Mutations in an antibody Fv modelled against an Activator of Hsp90 ATPase homologue

The target was the Activator of Hsp90 ATPase homologue 1/2-like C-terminal domain-containing protein from Pseudomonadota.

Target sequence: MLTQPSLTLARRLKAPASKVFEAWTDPTKIVQWFGPGHTIGDSVKADMDVRVGGHFKINFSTDDGQSHQVGGKYLEVTPYQRLVFSWAWHSTPERVSQVTVVLREEGDVTLLTLTHDKFFDEAARDGHKRGWTGTLDKLEKFFA

Starting Fv (heavy chain H: and light chain L:, each numbered sequentially): VH: QITLKESGPTLVKPTQTLTLTCTVSGFSLTHFLVHWIRQPPGKALEWLGVIDTDGDTKYNAAFMSRLTITKDNSKNQVVLTMNNMDPVDTATYYCAREGFYEPYFQYWGQGTLVTVSS VL: DIQMTQSPSSLSASVGDRVTITCKASQDISNSLAWYQQKPGKAPKLLIYDASKRFTGVPDRFSGSGYGTDFTFTISSLQPEDIATYFCQQYSGGVFTFGQGTKLEIK

Computed backbone of the complex, before any changes:
Amino acid sequence: MLTQPSLTLARRLKAPASKVFEAWTDPTKIVQWFGPGHTIGDSVKADMDVRVGGHFKINFSTDDGQSHQVGGKYLEVTPYQRLVFSWAWHSTPERVSQVTVVLREEGDVTLLTLTHDKFFDEAARDGHKRGWTGTLDKLEKFFA
Amino acid sequence: QITLKESGPTLVKPTQTLTLTCTVSGFSLTHFLVHWIRQPPGKALEWLGVIDTDGDTKYNAAFMSRLTITKDNSKNQVVLTMNNMDPVDTATYYCAREGFYEPYFQYWGQGTLVTVSS
Amino acid sequence: DIQMTQSPSSLSASVGDRVTITCKASQDISNSLAWYQQKPGKAPKLLIYDASKRFTGVPDRFSGSGYGTDFTFTISSLQPEDIATYFCQQYSGGVFTFGQGTKLEIK
């Protein structure tokens, strides 16, 4: 029996859920904060069709001069509350995983909970945990 | 410019504890992980372990009873402690930064040879 | 642990020759495989990652291929500065393991 690894991260963001949702669903916003580690900030490009069955693609470069492309399909789009989408790197398109973003307003802040599951192996899960940590740190700064 | 440099003793007696420090620059330890890897003379590289952004550690099972890895993000340091050294632990010890989101190793320190003998 | 078996253990070739080195993983690692060059007295240098992608600044003569368990590293036209030992490394499992290396010499 193959057990697929997962990760969960949470952040409290100083914004209403509508603004947090917009940051994830408007390509002009997501390019301003998305990026793990030493992502070169002005290198992020996003092409997104945010609806069930729509596709997304994000391209970015890192400090080593390498370029990266990730994409997927939206499985669930519930405004201001929930996004579910598939996730695969262009270099390994057969390694399909799933991201769930849940937003809950708590007074003046929004609790964002990100779950990424169905990883091929534990190394992929661990690497994505590091990448999402850096990305979510930038999202916090975006709303600071 | 990304650099890593190992420092610590080069000669250790059997049963003693080895402490090595990896000092890094050009990147943040809050975003990238630094691993410890060693190479006995004439032999293959052996991965030792890593500490993640949450402070959780992963160690090679062959060494885990003797290993502790810690870090100080503000000092840009990752520290390896290895107890009960034996002559078979003689090796060049490297610290290395993993890749963007996968643990292949893009940047390596120059390494430090640690000899374990009486 | 996933074992990486590399062959040959050493080889000797002339400048301009095509050189091929293989690694075999003891279980499926998809494309989670890197290749390194190590010159005497120096740390390893990353050449190839994700089985086939060249790291920045690596000359075009270096290439890699493979998926699953069988992987190949190729130098298309050997140069004098390519004298080194070459290693593979897997990063699919929880413990990262290296091949024993192939020592490359020039005739």
């Amino acid at each position: 029996m193959l057990t697929q690894p997962s990760l969960t991260l949470a952040r409290r963001l100083k914004a209403p859920a509508s603004k947090v949702f917009e940051a994830w669903t408007d390509p002009t916003k997501i390019v301003q904060w998305f990026g793990p580690g030493h992502t070169i900030g002005d290198s992020v490009k996003a092409d997104m069709d945010v609806r069930v069955g729509g596709h997304f693609k994000i391209n970015f470069s890192t400090d080593d001069g390498q370029s990266h492309q990730v994409g997927g399909k939206y499985l669930e789009v519930t405004p201001y509350q929930r996004l579910v989408f598939s996730w695969a790197w262009h270099s390994t398109p057969e390694r399909v995983s799933q991201v769930t973003v849940v937003l809950r307003e708590e007074g003046d802040v929004t609790l964002l909970t990100l779950t990424h599951d169905k990883f091929f192996d534990e190394a992929a899960r661990d690497g994505h945990k590091r990448g999402w940590t850096g990305t979510l740190d930038k999202l916090e700064k975006f709303f600071a | 410019q990304i650099t890593l440099k190992e420092s610590g003793p080069t000669l250790v007696k059997p049963t003693q504890t080895l402490t090595l420090t990896c000092t890094v620059s050009g990147f943040s330890l809050t975003h990238f992980l630094v691993h410890w890897i060693r190479q006995p003379p004439g032999k293959a590289l052996e991965w030792l372990g890593v500490i993640d952004t949450d402070g959780d550690t992963k160690y090679n099972a062959a060494f885990m009873s003797r290993l502790t890895i810690t870090k100080d993000n503000s000092k840009n340091q990752v520290v390896l402690t290895m107890n009960n050294m034996d002559p078979v632990d003689t090796a060049t010890y490297y610290c290395a930064r993993e890749g963007f989101y996968e643990p292949y190793f893009q940047y390596w320190g120059q390494g430090t040879l640690v000899t374990v003998s009486s | 642990d996933i074992q990486m078996t590399q062959s040959p253990s050493s080889l000797s070739a002339s400048v301009g020759d095509r050189v091929t080195i293989t690694c075999k993983a003891s279980q499926d690692i998809s494309n989670s495989l890197a290749w390194y060059q190590q010159k005497p007295g120096k740390a390893p240098k990353l050449l190839i990652y994700d089985a086939s992608k060249r790291f920045t600044g690596v000359p075009d003569r270096f290439s890699g291929s493979g998926y699953g368990t069988d992987f190949t590293f190729t130098i298309s036209s050997l140069q004098p500065e390519d004298i080194a030992t070459y290693f593979c490394q897997q990063y699919s499992g929880g413990v990262f393991t290296f091949g024993q290396g192939t020592k490359l010499e020039i005739k």

All structures and binding effects described here were computed predictions, and none was measured.

Round 1. L:Y91D replaced a CDR-L3 tyrosine that only grazed target Ala123. The predicted effect was strongly negative, and the starting design remained the running best. The variant could not be placed reliably on the target. So slight a contact did not explain this, although the ring may have supported the antibody's own loops.

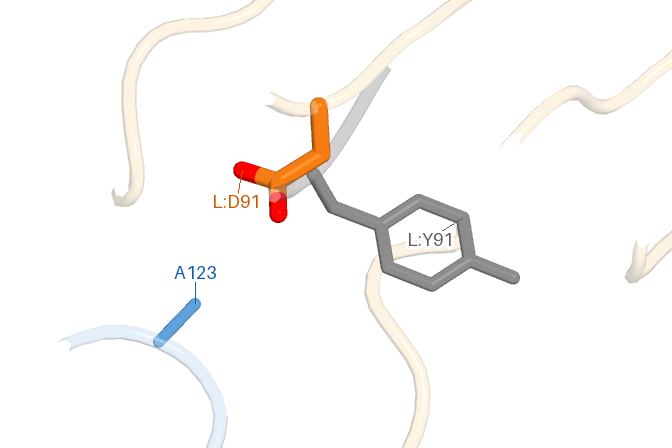
L:Y91D beside target Ala123, with the old side chain in gray, the new one in orange and the target in blue. The close-ups each come from a single predicted structure, whose polar contacts are dashed; the text follows the consensus of the predictions, so the two can differ.

Round 2. H:L33A + H:Q106A + L:F55M changed a leucine resting on target Arg130, a glutamine hydrogen-bonded to target Asp64, and a phenylalanine brushing target Asp64 and Gln66. Their predicted effect was positive, and all three were carried forward. H:Ala33 still met target Arg130, H:Ala106 made no stable contact, and L:Met55 lightly touched target Gln66. H:Asp52 gained packing and a salt bridge with target Arg130, while H:Tyr107 gained a hydrogen bond to the backbone of target Asp64. The smaller H:Ala33 may have made room for the salt bridge, but no mutation was tested alone.

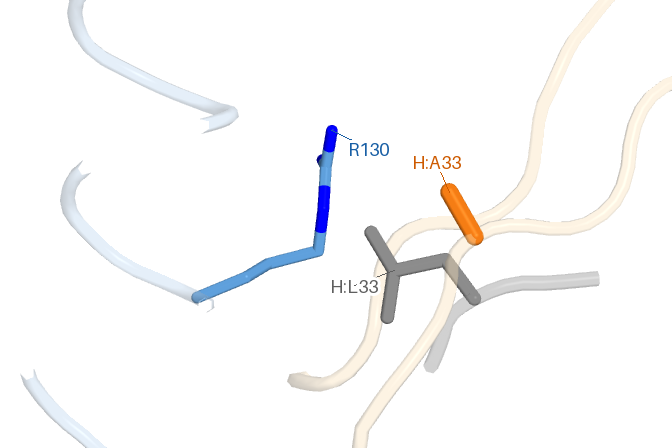
H:L33A with target Arg130.

Round 3. H:Y101D + H:E102D + H:Y104N altered CDR-H3. H:Tyr101 had packed against target Trp89, Gly127, His128 and Gly131; H:Glu102 had paired with target Arg95 near target Asp121; and H:Tyr104 had hydrogen-bonded to target Gln66. The combination had a negative predicted effect and was dropped. H:Asp101 retained only target Trp89, H:Asp102 had no lasting partner, and H:Asn104 preserved the hydrogen bond. Lost aromatic packing was a plausible cause, though contacts also shifted elsewhere.

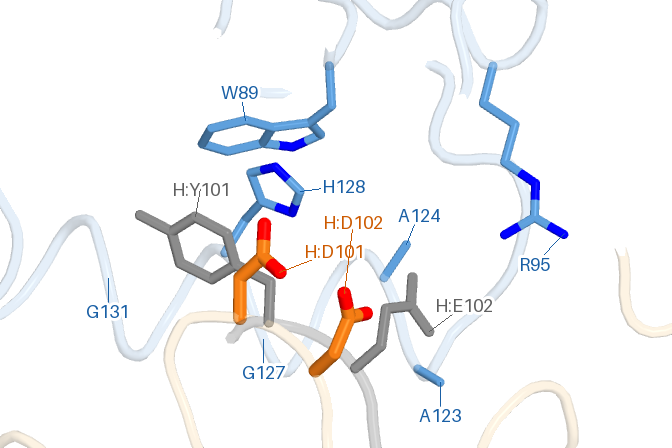
H:Y101D + H:E102D among target Trp89, Arg95, Gly127, His128 and Gly131.

Round 4. H:E102F removed the glutamate that formed a salt bridge with target Arg95 but lay close to the like charge of target Asp121. With a positive predicted effect, this variant became the running best. H:Phe102 packed against target Trp89 and Ala124. Among other shifts, H:Tyr101 reached target Pro36, and H:His31 traded packing on target Gly37 for a hydrogen bond to target Asp137. Nonpolar contact and relief of repulsion probably outweighed the lost salt bridge.

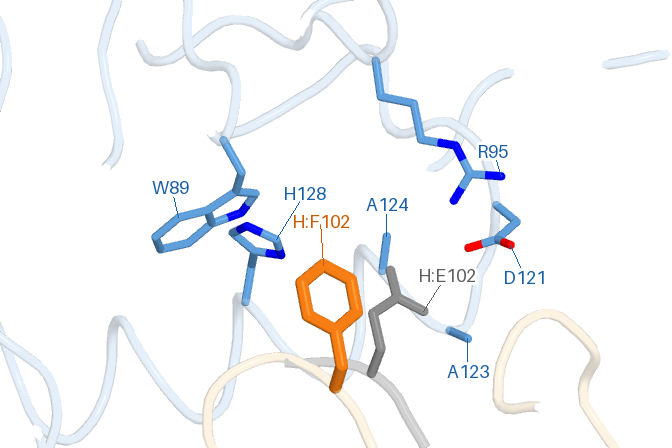
H:E102F with target Trp89, Arg95, Asp121 and Ala124.

Round 5. H:G99S added a side chain at a CDR-H3 position with no consistent target contact. The predicted effect was negative, so glycine stayed. H:Ser99 skimmed target Gln66, and H:Phe100 gained contact with target Gly37. These contacts did not account for the result; the loop may have depended on glycine's backbone freedom.

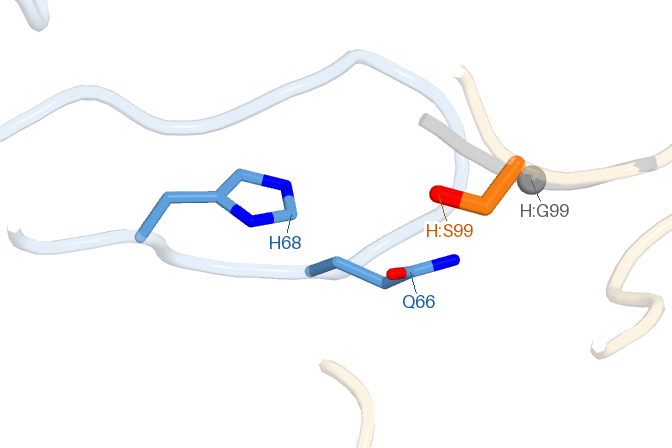
H:G99S near target Gln66 and His68.

Round 6. H:D52Y + H:D54K + L:G93A replaced two CDR-H2 aspartates, salt-bridged to target Arg130 and Lys129 respectively, and a glycine in faint contact with target Ala123. A large negative effect was predicted, and the set was discarded. No dependable binding geometry emerged. Removing both acids and placing a lysine opposite the basic patch of this target helix probably spoiled the charge match, although the individual contributions were not separated.

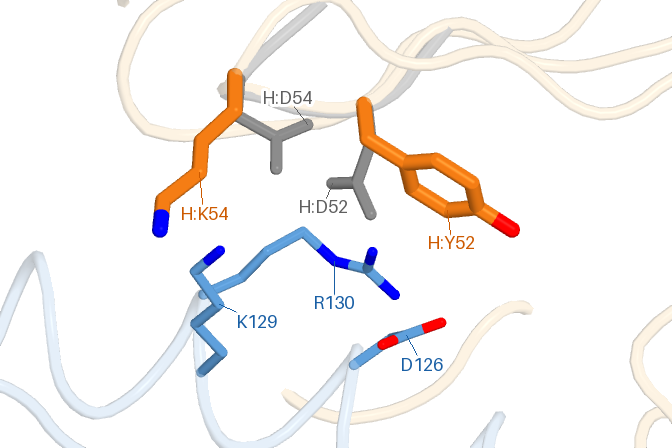
H:D52Y + H:D54K superimposed on the pose of the running best, with target Asp126, Lys129 and Arg130.

Round 7. L:S92K lengthened a CDR-L3 residue that lightly touched target Arg95, Asp121 and Ala123. Its predicted effect was negative, leaving the running best unchanged. L:Lys92 lay against target Phe120 but formed no salt bridge. A positive charge near target Arg95 may have cost more than this packing returned.

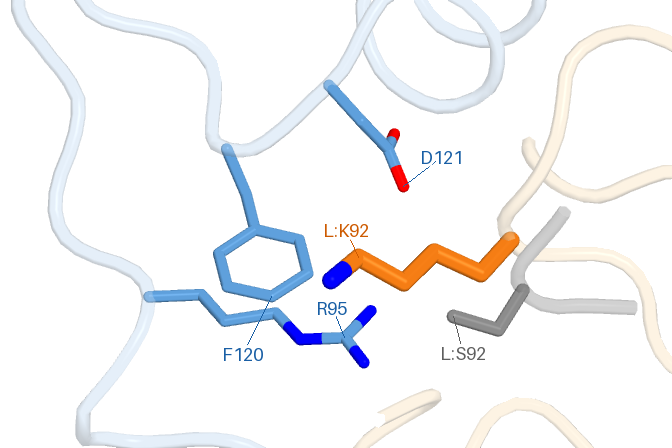
L:S92K with target Arg95, Phe120 and Asp121.

Round 8. H:Y101H exchanged the tyrosine nestled among target Pro36, Phe60, Trp89, His128 and Gly131. The predicted effect was strongly negative, and tyrosine was retained. The modelled complex was too uncertain to assign contacts. This largely nonpolar pocket appeared to need a larger, more hydrophobic ring than histidine offered, consistent with the aspartate variant in round 3.

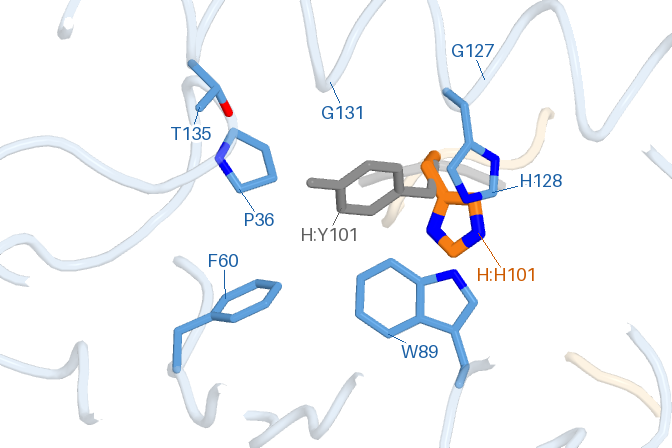
H:Y101H amid target Pro36, Phe60, Trp89, His128 and Gly131.

Round 9. L:D50S removed a CDR-L2 charge that just reached target Ser91. The predicted effect was essentially neutral, and the mutation was not adopted. L:Ser50 made no persistent contact, suggesting that this position contributed little to the interface.

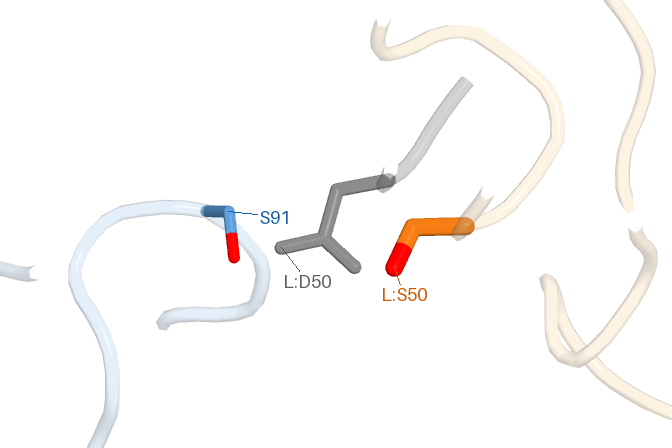
L:D50S beside target Ser91.

Round 10. H:F27Y + H:A33W + H:D52F changed a phenylalanine grazing target His38 and two residues packed against target Arg130, with H:Asp52 also supplying a salt bridge. The running best was kept, as the predicted effect was strongly negative. The variant had no reliable docked arrangement. Two bulky rings may have crowded target Arg130 while depriving it of an acidic partner, but neither was examined alone.

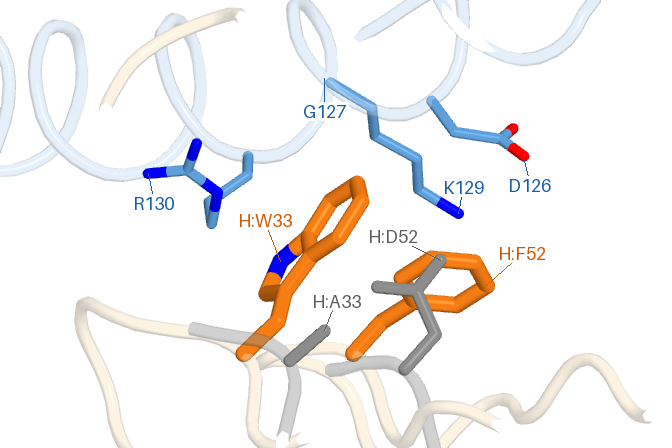
H:A33W + H:D52F with target Asp126, Gly127, Lys129 and Arg130.

Round 11. H:Y107L replaced a CDR-H3 tyrosine that hydrogen-bonded to the backbone of target Asp63 and leaned on target Asp64. Little net effect was predicted, and tyrosine stayed. H:Leu107 lost both contacts and H:Phe100 left target His38, while L:Asn31 gained a hydrogen bond to the backbone of target Ser91. The tyrosine's contacts were apparently either dispensable or offset.

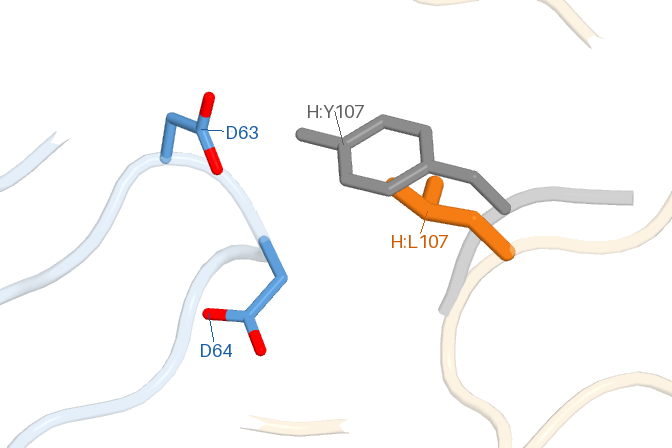
H:Y107L with target Asp63 and Asp64.

Round 12. H:F27L removed the CDR-H1 ring that marginally contacted target His38. This gave a negative predicted effect and was not kept. H:Leu27 had no regular target partner, and H:Phe100 lost its packing on target Asp64. The phenylalanine may have acted indirectly by bracing the heavy-chain loops.

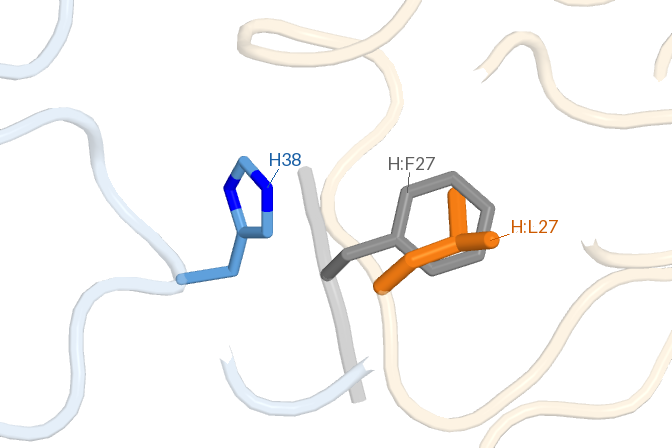
H:F27L near target His38.

Round 13. H:H31N + H:T53E + L:S30W changed a histidine hydrogen-bonded to target Asp137, a threonine packed against target Arg130, and a serine hydrogen-bonded to target Arg95. Together they had a strongly negative predicted effect and were set aside. No trustworthy pose was available to show why. Disrupted hydrogen bonds or crowding by L:Trp30 were possible causes, but no single mutation could be blamed.

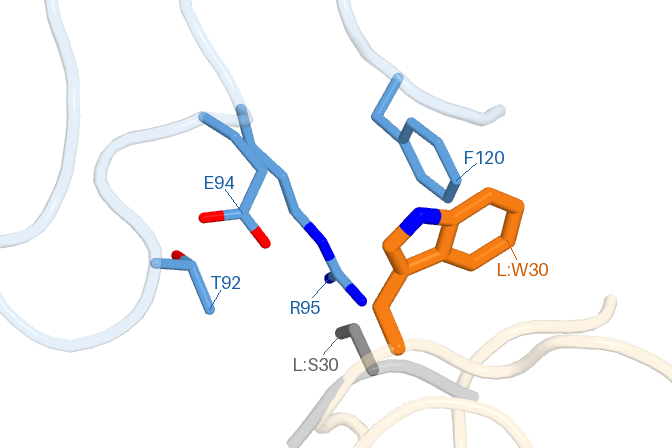
L:S30W with target Thr92, Glu94, Arg95 and Phe120.

Round 14. H:H31W enlarged the CDR-H1 histidine that hydrogen-bonded to target Asp137. The predicted effect was strongly positive, making this the running best. H:Trp31 kept that bond and added packing against target Gly37, His38 and Gly134. Among other changes, H:Asp52 gained a salt bridge to target Lys129. The indole probably suited the site because it could donate a hydrogen bond while covering the flat surface left by the glycines.

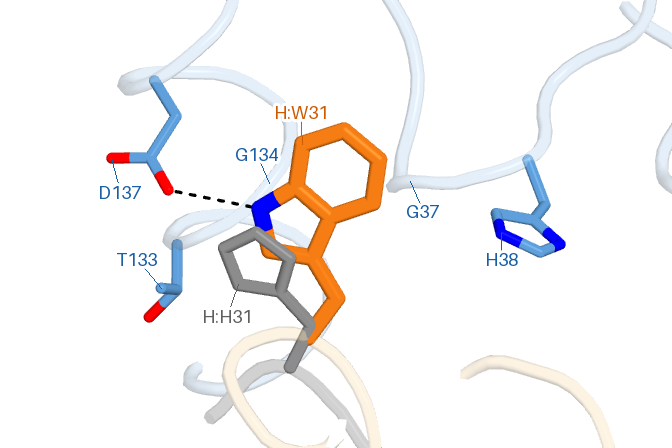
H:H31W with target Gly37, His38, Gly134 and Asp137.

The best design overall carried H:H31W + H:L33A + H:E102F + H:Q106A + L:F55M. Its interface was modelled with confidence, and the predicted effect relative to the start was strongly positive.

Final Fv: VH: QITLKESGPTLVKPTQTLTLTCTVSGFSLTWFAVHWIRQPPGKALEWLGVIDTDGDTKYNAAFMSRLTITKDNSKNQVVLTMNNMDPVDTATYYCAREGFYFPYFAYWGQGTLVTVSS VL: DIQMTQSPSSLSASVGDRVTITCKASQDISNSLAWYQQKPGKAPKLLIYDASKRMTGVPDRFSGSGYGTDFTFTISSLQPEDIATYFCQQYSGGVFTFGQGTKLEIK

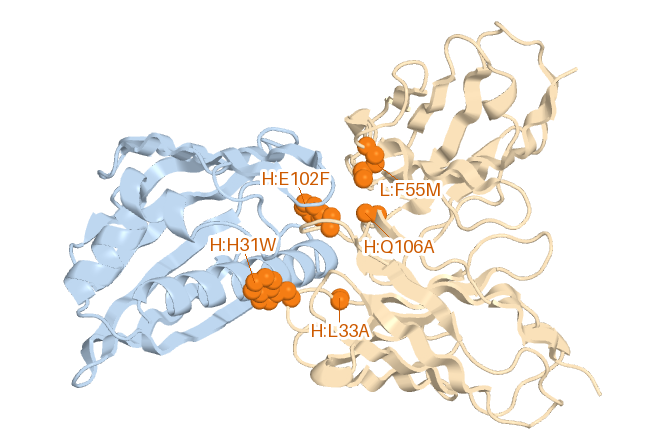
The final complex, with the target in pale blue, the Fv in pale orange and the mutated side chains as orange spheres.

For this target, the predictions favored large aromatic residues: H:Tyr101 and H:Phe102 around target Trp89 and His128, alongside the unmutated H:Phe100, and H:Trp31 over target Gly37 and Gly134 with a hydrogen bond to Asp137. They also favored acids facing target Lys129 and Arg130, supplied by H:Asp52, H:Asp54 and the unmutated H:Glu98, with the small H:Ala33 nearby, although that evidence came from contacts and combined mutations. H:Phe27, H:Gly99 and L:Tyr91 were best retained despite little direct contact. The predictions disfavored smaller polar replacements for H:Tyr101, lysine in place of L:Ser92, and combinations that put bulk or positive charge opposite the target's basic patch.